Biochemist: The target is an N-acetyltransferase from Naasia: MTDTTAHDTTAHDSTSNAAAGVPADSTVRFDADTNRYIIELGGAYAGFSQVVLRNDQVVFIHTVIDEKFEGHGLGSRLIKAALEDVRDKGKRIVAVCPFVTAYLTKHPEWASLRDRPTSELLSSLVG

The starting nanobody, numbered sequentially, is: DVQLQASGGGSVQAGGSLRLSCVASQNIRFFLKVGWYRQVPGSQRERVALILEDLTVYAGSVEGRFTISRDNAKNSIYLQMNNLKPEDSAVYYCRAELLRDYWGQGTQVTVSS

Here is the predicted structure of the unmutated complex.
Amino acid sequence: MTDTTAHDTTAHDSTSNAAAGVPADSTVRFDADTNRYIIELGGAYAGFSQVVLRNDQVVFIHTVIDEKFEGHGLGSRLIKAALEDVRDKGKRIVAVCPFVTAYLTKHPEWASLRDRPTSELLSSLVG
Amino acid sequence: DVQLQASGGGSVQAGGSLRLSCVASQNIRFFLKVGWYRQVPGSQRERVALILEDLTVYAGSVEGRFTISRDNAKNSIYLQMNNLKPEDSAVYYCRAELLRDYWGQGTQVTVSS
Repeated sequence: MTDTTAHDTTAHDSTSNAAAGVPADSTVRFDADTNRYIIELGGAYAGFSQVVLRNDQVVFIHTVIDEKFEGHGLGSRLIKAALEDVRDKGKRIVAVCPFVTAYLTKHPEWASLRDRPTSELLSSLVG
Repeated sequence: DVQLQASGGGSVQAGGSLRLSCVASQNIRFFLKVGWYRQVPGSQRERVALILEDLTVYAGSVEGRFTISRDNAKNSIYLQMNNLKPEDSAVYYCRAELLRDYWGQGTQVTVSS
């Protein structure tokens, strides 16, 4: 469950995981076959956040919301749900993709679980 | 399935410029990594340039002379190649990576001295 504009006007008194302006019929799930957190709206695939799993870390490397679904707060809902799942699994957070980096800047309550990407990690992603 | 169509190769005198293009059959913002590779006969394909999110990486031999870019609106990846040298002669391949690798068919670049 978790209050709509170009800015995060959804900061009003959220009582559940849903922020104001996020459609109630949005759902987030983890797809282990692709290592993606997937967000759907009304059953339609709306976007994803791709991860790499390393030891005790979940590394967020790429986040996309389909253009058709932009403007509904789905990116923030996706990342919020994904980070809650990471915490529930006892894992740590590494943000490589800019969307997750920006989310963590706005939500300092996650700081205790955050690790910075290392040069070694970045080199391995480059290949 | 994803298809990548490379173009823009040709023959040019040393010191000249070329711009390579690679058009994808689907939205390139879904790809984690996009890049250009090159190969001369008898050698392994080598990375020339790569984009991963906001990060760009260049082979040392081309840094300062080549610029990779992407245009999400045109589903296109570009390689601007300036101050070309005979050793830049190769077949150039675009690459896109999501869950697997996708390669273009290649475009020949020939630099004469």

Structural biologist: Every structure and binding outcome here comes from computation rather than experiment.

Biochemist: Is there any predicted binding penalty from K33Y with E53L?

Structural biologist: Yes, a large one. In the parent, our best design so far, CDR1's K33 hydrogen-bonds to the backbone of target L125 and V126. CDR2's E53 hydrogen-bonds to target H62 and rests against it, C97 and P98. The candidate has no reliable pose, and either substitution could be responsible.

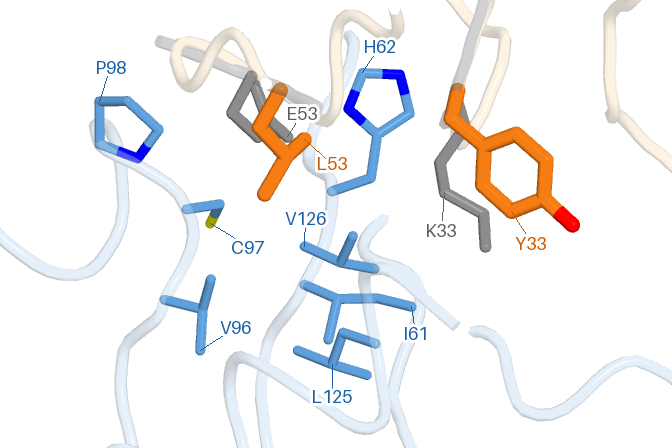
E53L and K33Y overlaid on the parent's pose near target H62, P98, L125 and V126, with old side chains gray, new ones orange and target residues blue. These views use one predicted model apiece and draw its polar contacts as dashes; the text goes by what most predictions agree on, which may be fewer bonds.

Biochemist: Does the F30M, L55P candidate retain less predicted affinity than the parent?

Structural biologist: Yes, far less. F30 lies against target V64, while L55 in CDR2 grazes target V126. Methionine removes a ring and proline restricts the backbone, but without a dependable pose I can't apportion the loss.

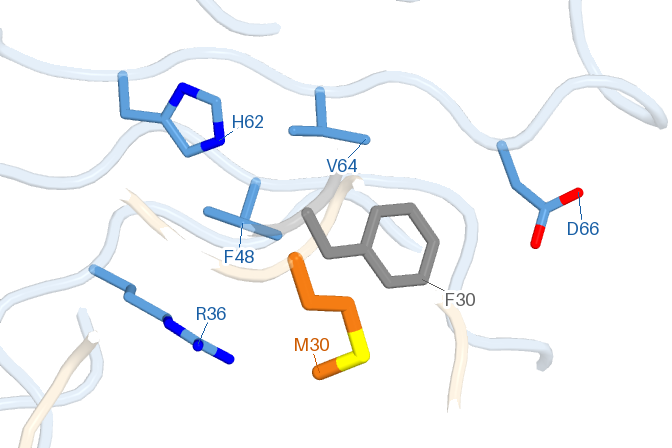
F30M beside target F48, H62 and V64.

Biochemist: Can you tell me whether L52N improves or worsens modelled binding?

Structural biologist: It worsens it greatly, leaving the placement uncertain. L52 in CDR2 meets target L125, leucine against leucine. A polar amide probably suits that greasy spot poorly.

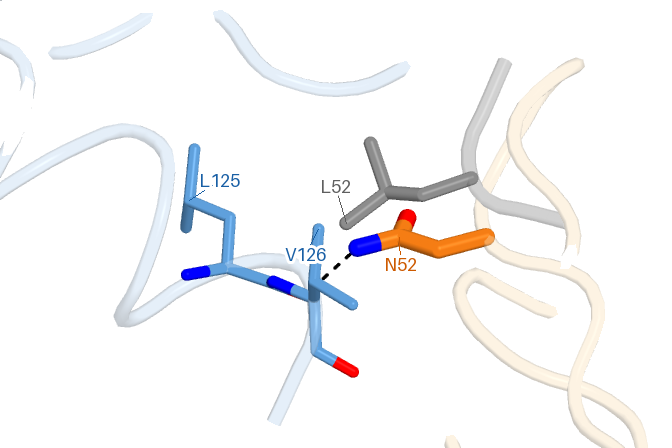
L52N beside target L125 and V126.

Biochemist: Any computed penalty from R29F with L52W?

Structural biologist: Yes, a severe one, and no trustworthy pose emerges. R29 in CDR1 hydrogen-bonds to target H62 and the I65 backbone, and forms a salt bridge with target E70. Phenylalanine cannot make that bridge, and tryptophan may crowd the spot beside target L125.

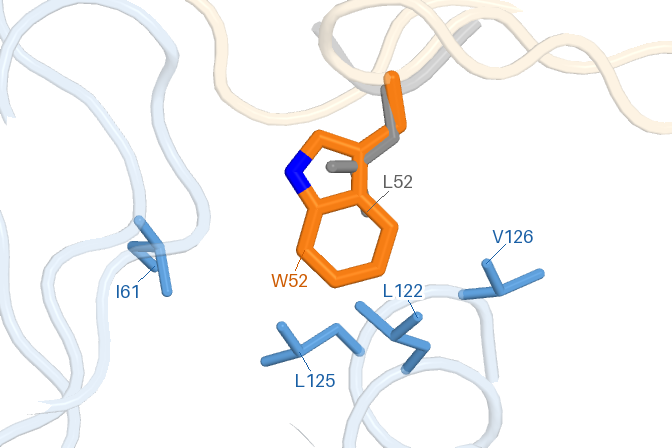
L52W overlaid on the parent's pose near target I61, L122, L125 and V126.

Biochemist: Is the L55F, L98K candidate expected to hold less affinity?

Structural biologist: Yes, much less. Both leucines are peripheral: L55 brushes target V126, and CDR3's L98 brushes target R36. Lysine might repel that arginine, but the candidate doesn't dock convincingly, so that remains a guess.

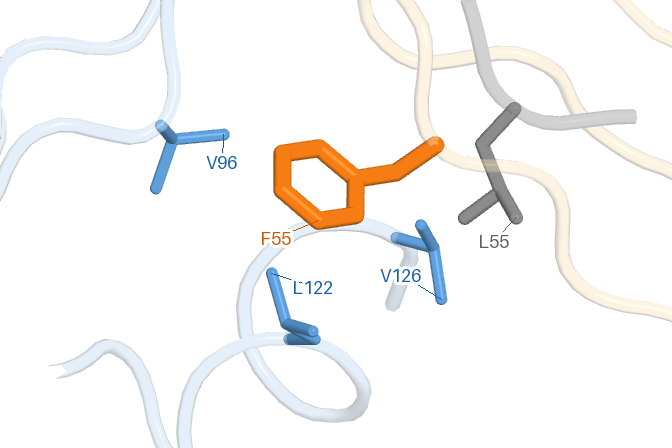
L55F near target V96, L122 and V126.

Biochemist: Does L52I help or hurt in the predictions?

Structural biologist: It hurts, though less than asparagine, and the pose is again unreliable. Isoleucine is just as greasy but branches closer to the backbone, so shape apparently matters too beside target L125.

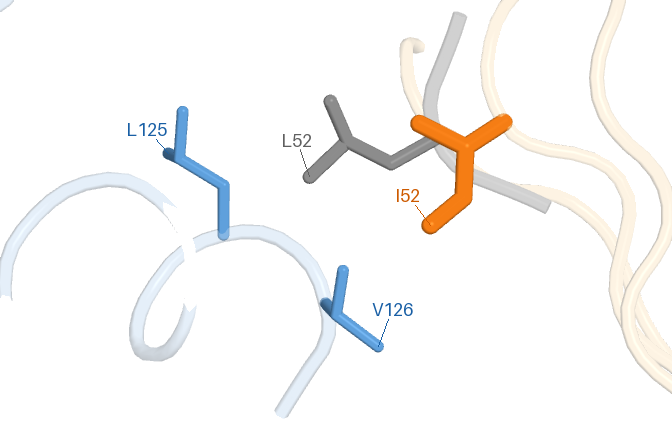
L52I beside target L125 and V126.

Biochemist: Do K33H and L99A carry a predicted cost?

Structural biologist: Yes, a heavy one, with no settled pose. Histidine may not reach the target backbone at L125 and V126 as lysine does. In CDR3, alanine removes most of the side chain that leans on target T34.

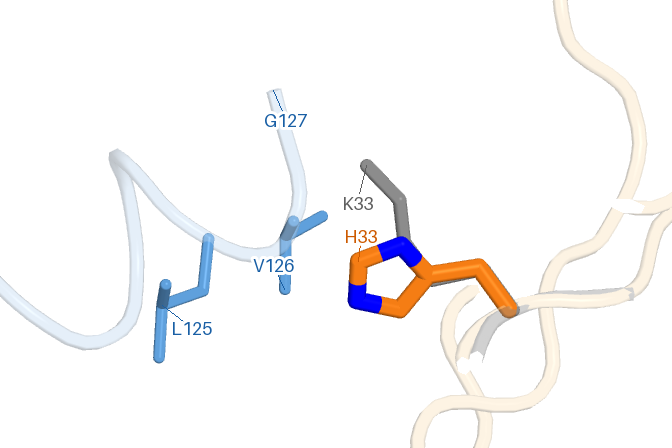
K33H overlaid on the parent's pose near target L125, V126 and G127.

Biochemist: Does the F30L, V34L candidate retain less modelled affinity?

Structural biologist: No, it holds more and becomes the parent. Where F30 sits against target V64, leucine only skims target F48, H62 and V64. Binder position 34, in CDR1, makes no lasting target contact with either side chain. The contacts don't explain this gain.

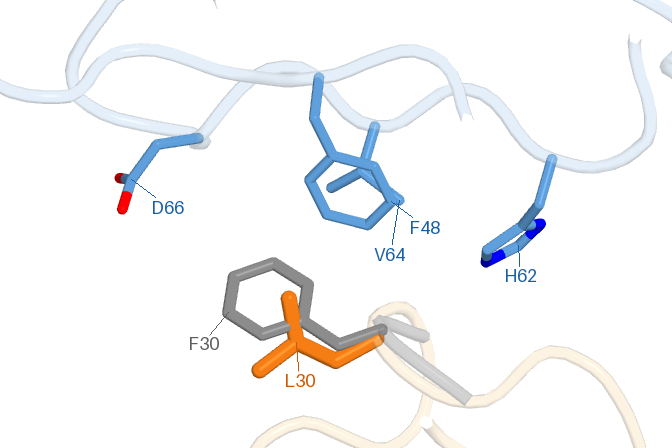
F30L among target F48, H62, V64 and D66.

Biochemist: Is K33N predicted to improve or worsen binding?

Structural biologist: It worsens it sharply, and the pose becomes uncertain. This mutation isolates the lysine. Asparagine can donate hydrogen bonds too, so I infer that the target backbone around L125 and V126 favors lysine's reach, its charge, or both.

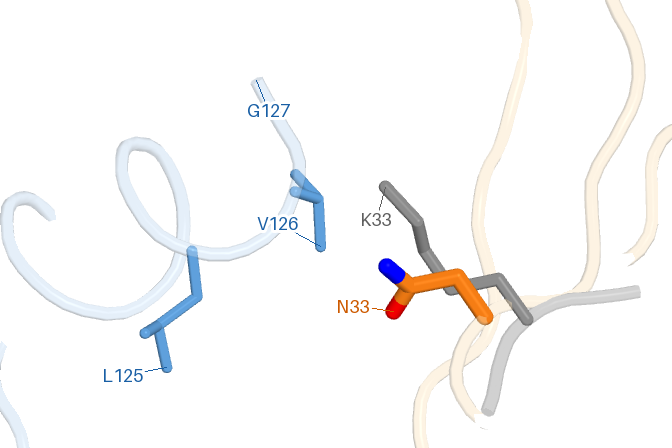
K33N near target L125, V126 and G127.

Biochemist: Any expected penalty from L30F with L32E?

Structural biologist: Yes, a large one. The restored phenylalanine contacts target V64 and D66, but CDR1 position 32 goes from nestling against target I61 and H62 to grazing them and Q50. Binder L55 gains target L122, while K33 and framework R47 lose hydrogen bonds to target V126 and G127, respectively. Charge beside I61 is a plausible culprit, though it isn't isolated.

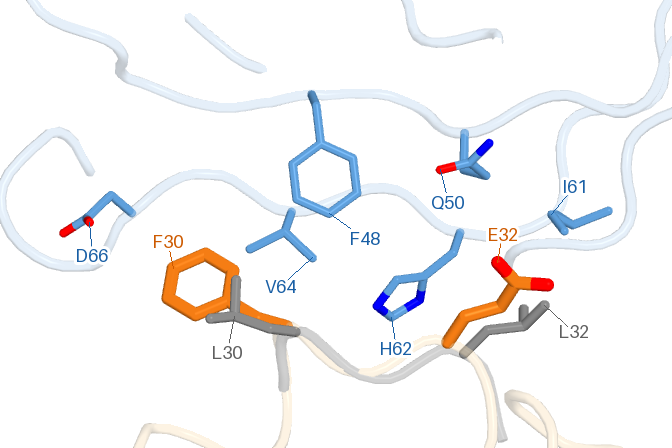
L30F and L32E near target F48, I61, H62 and V64.

Biochemist: Does the I28T, L99N candidate keep less computed affinity?

Structural biologist: Yes, far less. Position 28 in CDR1 has no consistent target contact before or after. Asparagine gives up L99's contact with target T34, and K33 loses its bond to target V126. New contacts from binder L30 and L55 evidently don't compensate.

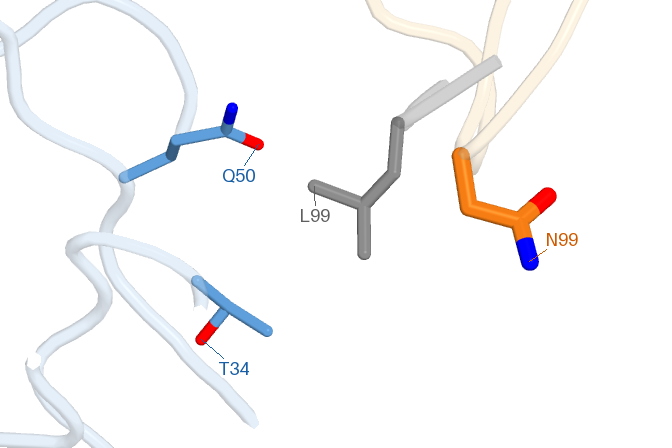
L99N near target T34 and Q50.

Biochemist: Which way does D54F move predicted binding?

Structural biologist: It improves it, so this is the new parent. The CDR2 aspartate hardly reaches target P98, whereas phenylalanine settles against target V96 and L122. Binder L55 also gains target V126, although L52 loses target L125 and V126. Covering a hydrophobic patch with a ring in place of a charge probably outweighs that loss.

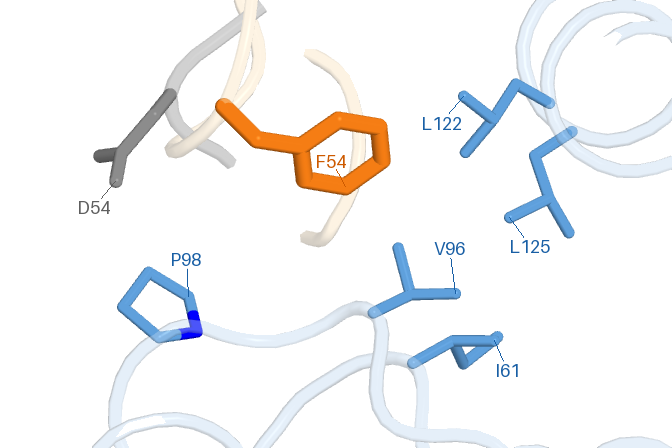
D54F among target V96, P98, L122 and L125.

Biochemist: Is there a modelled penalty from L30I with F31Q?

Structural biologist: Yes, a plain one. Position 30 trades light contacts with target F48, H62 and V64 for a backbone hydrogen bond to H62. Position 31, also in CDR1, keeps its own backbone bond to that histidine. These contacts offer no clear explanation.

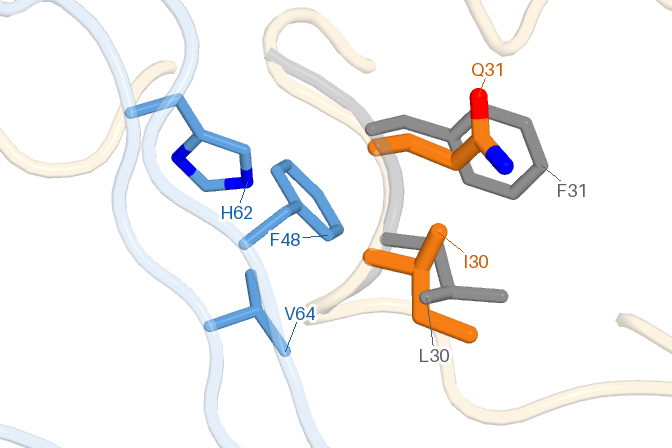
L30I and F31Q beside target F48, H62 and V64.

Biochemist: Does the L52F candidate retain less predicted affinity?

Structural biologist: Yes, less. L52 has no regular target contact in this parent, while phenylalanine reaches target V96, L125 and V126, and binder E53 gains target C97. However, binder L50 and L55 lose target V126, and L98 loses target F48. The ring may be displacing its neighbors.

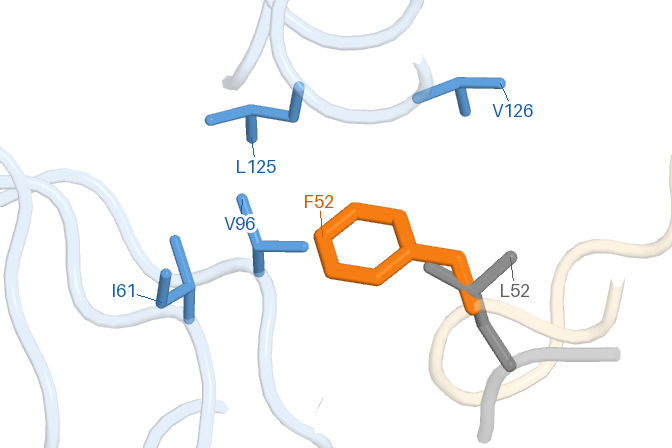
L52F among target I61, V96, L125 and V126.

Biochemist: Do L50Q and L99R improve or worsen computed binding?

Structural biologist: They worsen it badly. In CDR2, glutamine swaps L50's hydrophobic contact with target V126 for a hydrogen bond to its backbone. Arginine abandons L99's contacts with target T34 and R36, perhaps through charge repulsion. Binder K33 and R47 also lose their bonds to V126, and F54 leaves target V96, though L55 gains target L122.

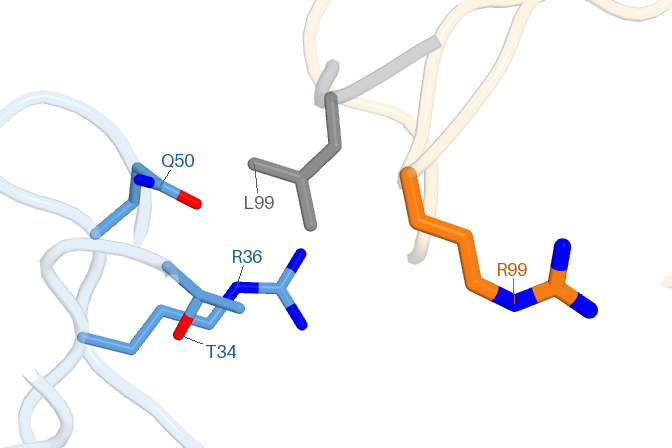
L99R near target T34, R36 and Q50.

Biochemist: Any predicted penalty from R29S with L50R?

Structural biologist: Yes, a steep one. Serine keeps the backbone bond to target H62 but forfeits the salt bridge to target E70. Arginine at 50 leaves target V126 to hydrogen-bond with the target's G127 backbone. Binder K33, R47, F54 and L55 shift as in the previous candidate, suggesting that L50 helps organize this region.

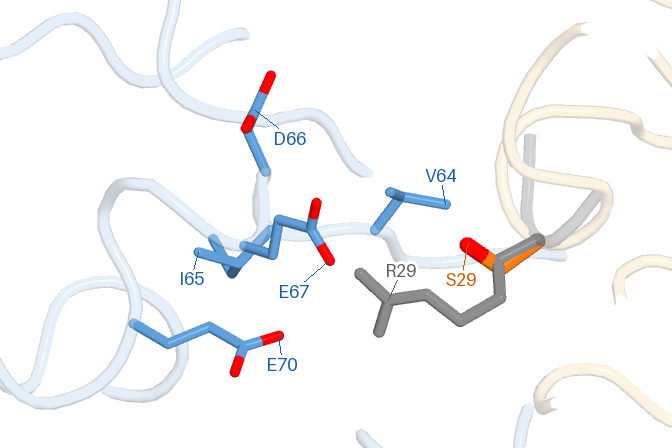
R29S near target I65, D66 and E70.

Biochemist: Does the L32I, L98Q candidate hold less expected affinity?

Structural biologist: No, about the same, so the parent stays. Isoleucine keeps target I61 and H62 and adds target Q50. Glutamine exchanges L98's contacts with target F48 and Q50 for a hydrogen bond to target R36, and binder F54 gains target L125. The mutations may each be tolerated, or may offset one another.

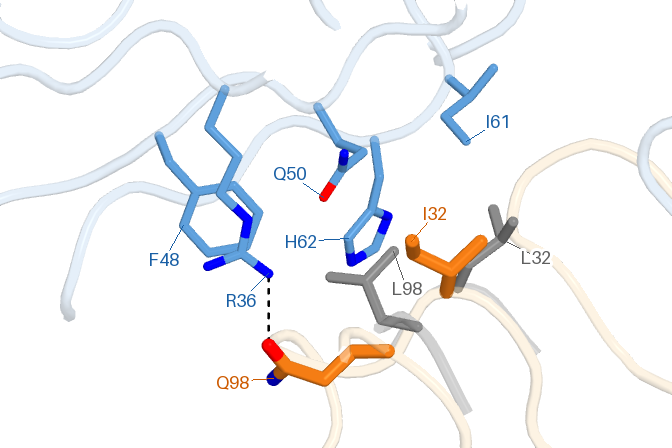
L32I and L98Q among target R36, F48, Q50, I61 and H62.

Biochemist: Can you tell me whether L30W with L98G improves or worsens predicted binding?

Structural biologist: It improves it, and both carry forward. Leucine at 30 only skims the target, while tryptophan spreads across target Y45, F48, V64 and D66. Glycine drops L98's contacts with target F48 and Q50, possibly making room for the ring. Binder F54 gains target L125, and R47 loses its bond to target V126. The broader aromatic contact probably helps, but neither mutation appears alone.

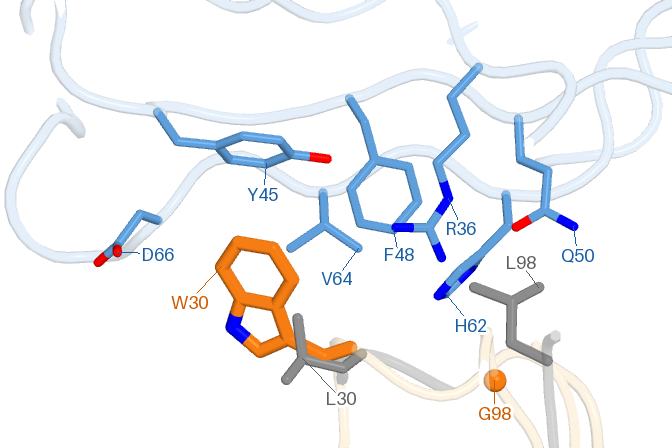
L30W and L98G among target Y45, F48, Q50, V64 and D66.

Biochemist: Which design is best overall?

Structural biologist: That last candidate, which differs from the start by F30W, V34L, D54F and L98G. It is predicted to bind far better, with a confidently modelled interface: DVQLQASGGGSVQAGGSLRLSCVASQNIRWFLKLGWYRQVPGSQRERVALILEFLTVYAGSVEGRFTISRDNAKNSIYLQMNNLKPEDSAVYYCRAEGLRDYWGQGTQVTVSS

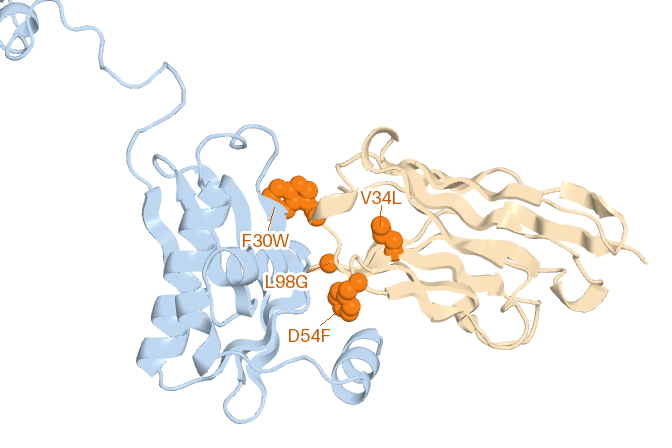
The final complex, with the target pale blue, the binder pale orange and side chains that differ from the start as orange spheres.

Biochemist: So what does this target want from a binder?

Structural biologist: The predictions favor hydrophobic cover on two patches. On the target's strands, binder W30 spans Y45, F48 and V64, and a leucine or perhaps isoleucine at 32 meets I61 and H62. On the other patch, binder F54 covers target V96, L122 and L125, while L50, L55 and V57 gather around target V126. F54 is the one gain traced to a single mutation.

Polar contacts flank these patches. Binder R29 pairs with target E70, the backbone at 29 and 31 bonds to target H62, and K33 and R47 reach the target backbone at V126 and G127. Binder E53 rests on target P98, and L99 on target T34 and R36, while position 98 can do without a side chain alongside W30.

The clearest things to avoid are replacing K33 or L52, since even single mutations there lower predicted binding. The predictions also disfavor losing R29 or L99, putting a charge at 32, or making 50 polar, although that evidence comes only from paired mutations.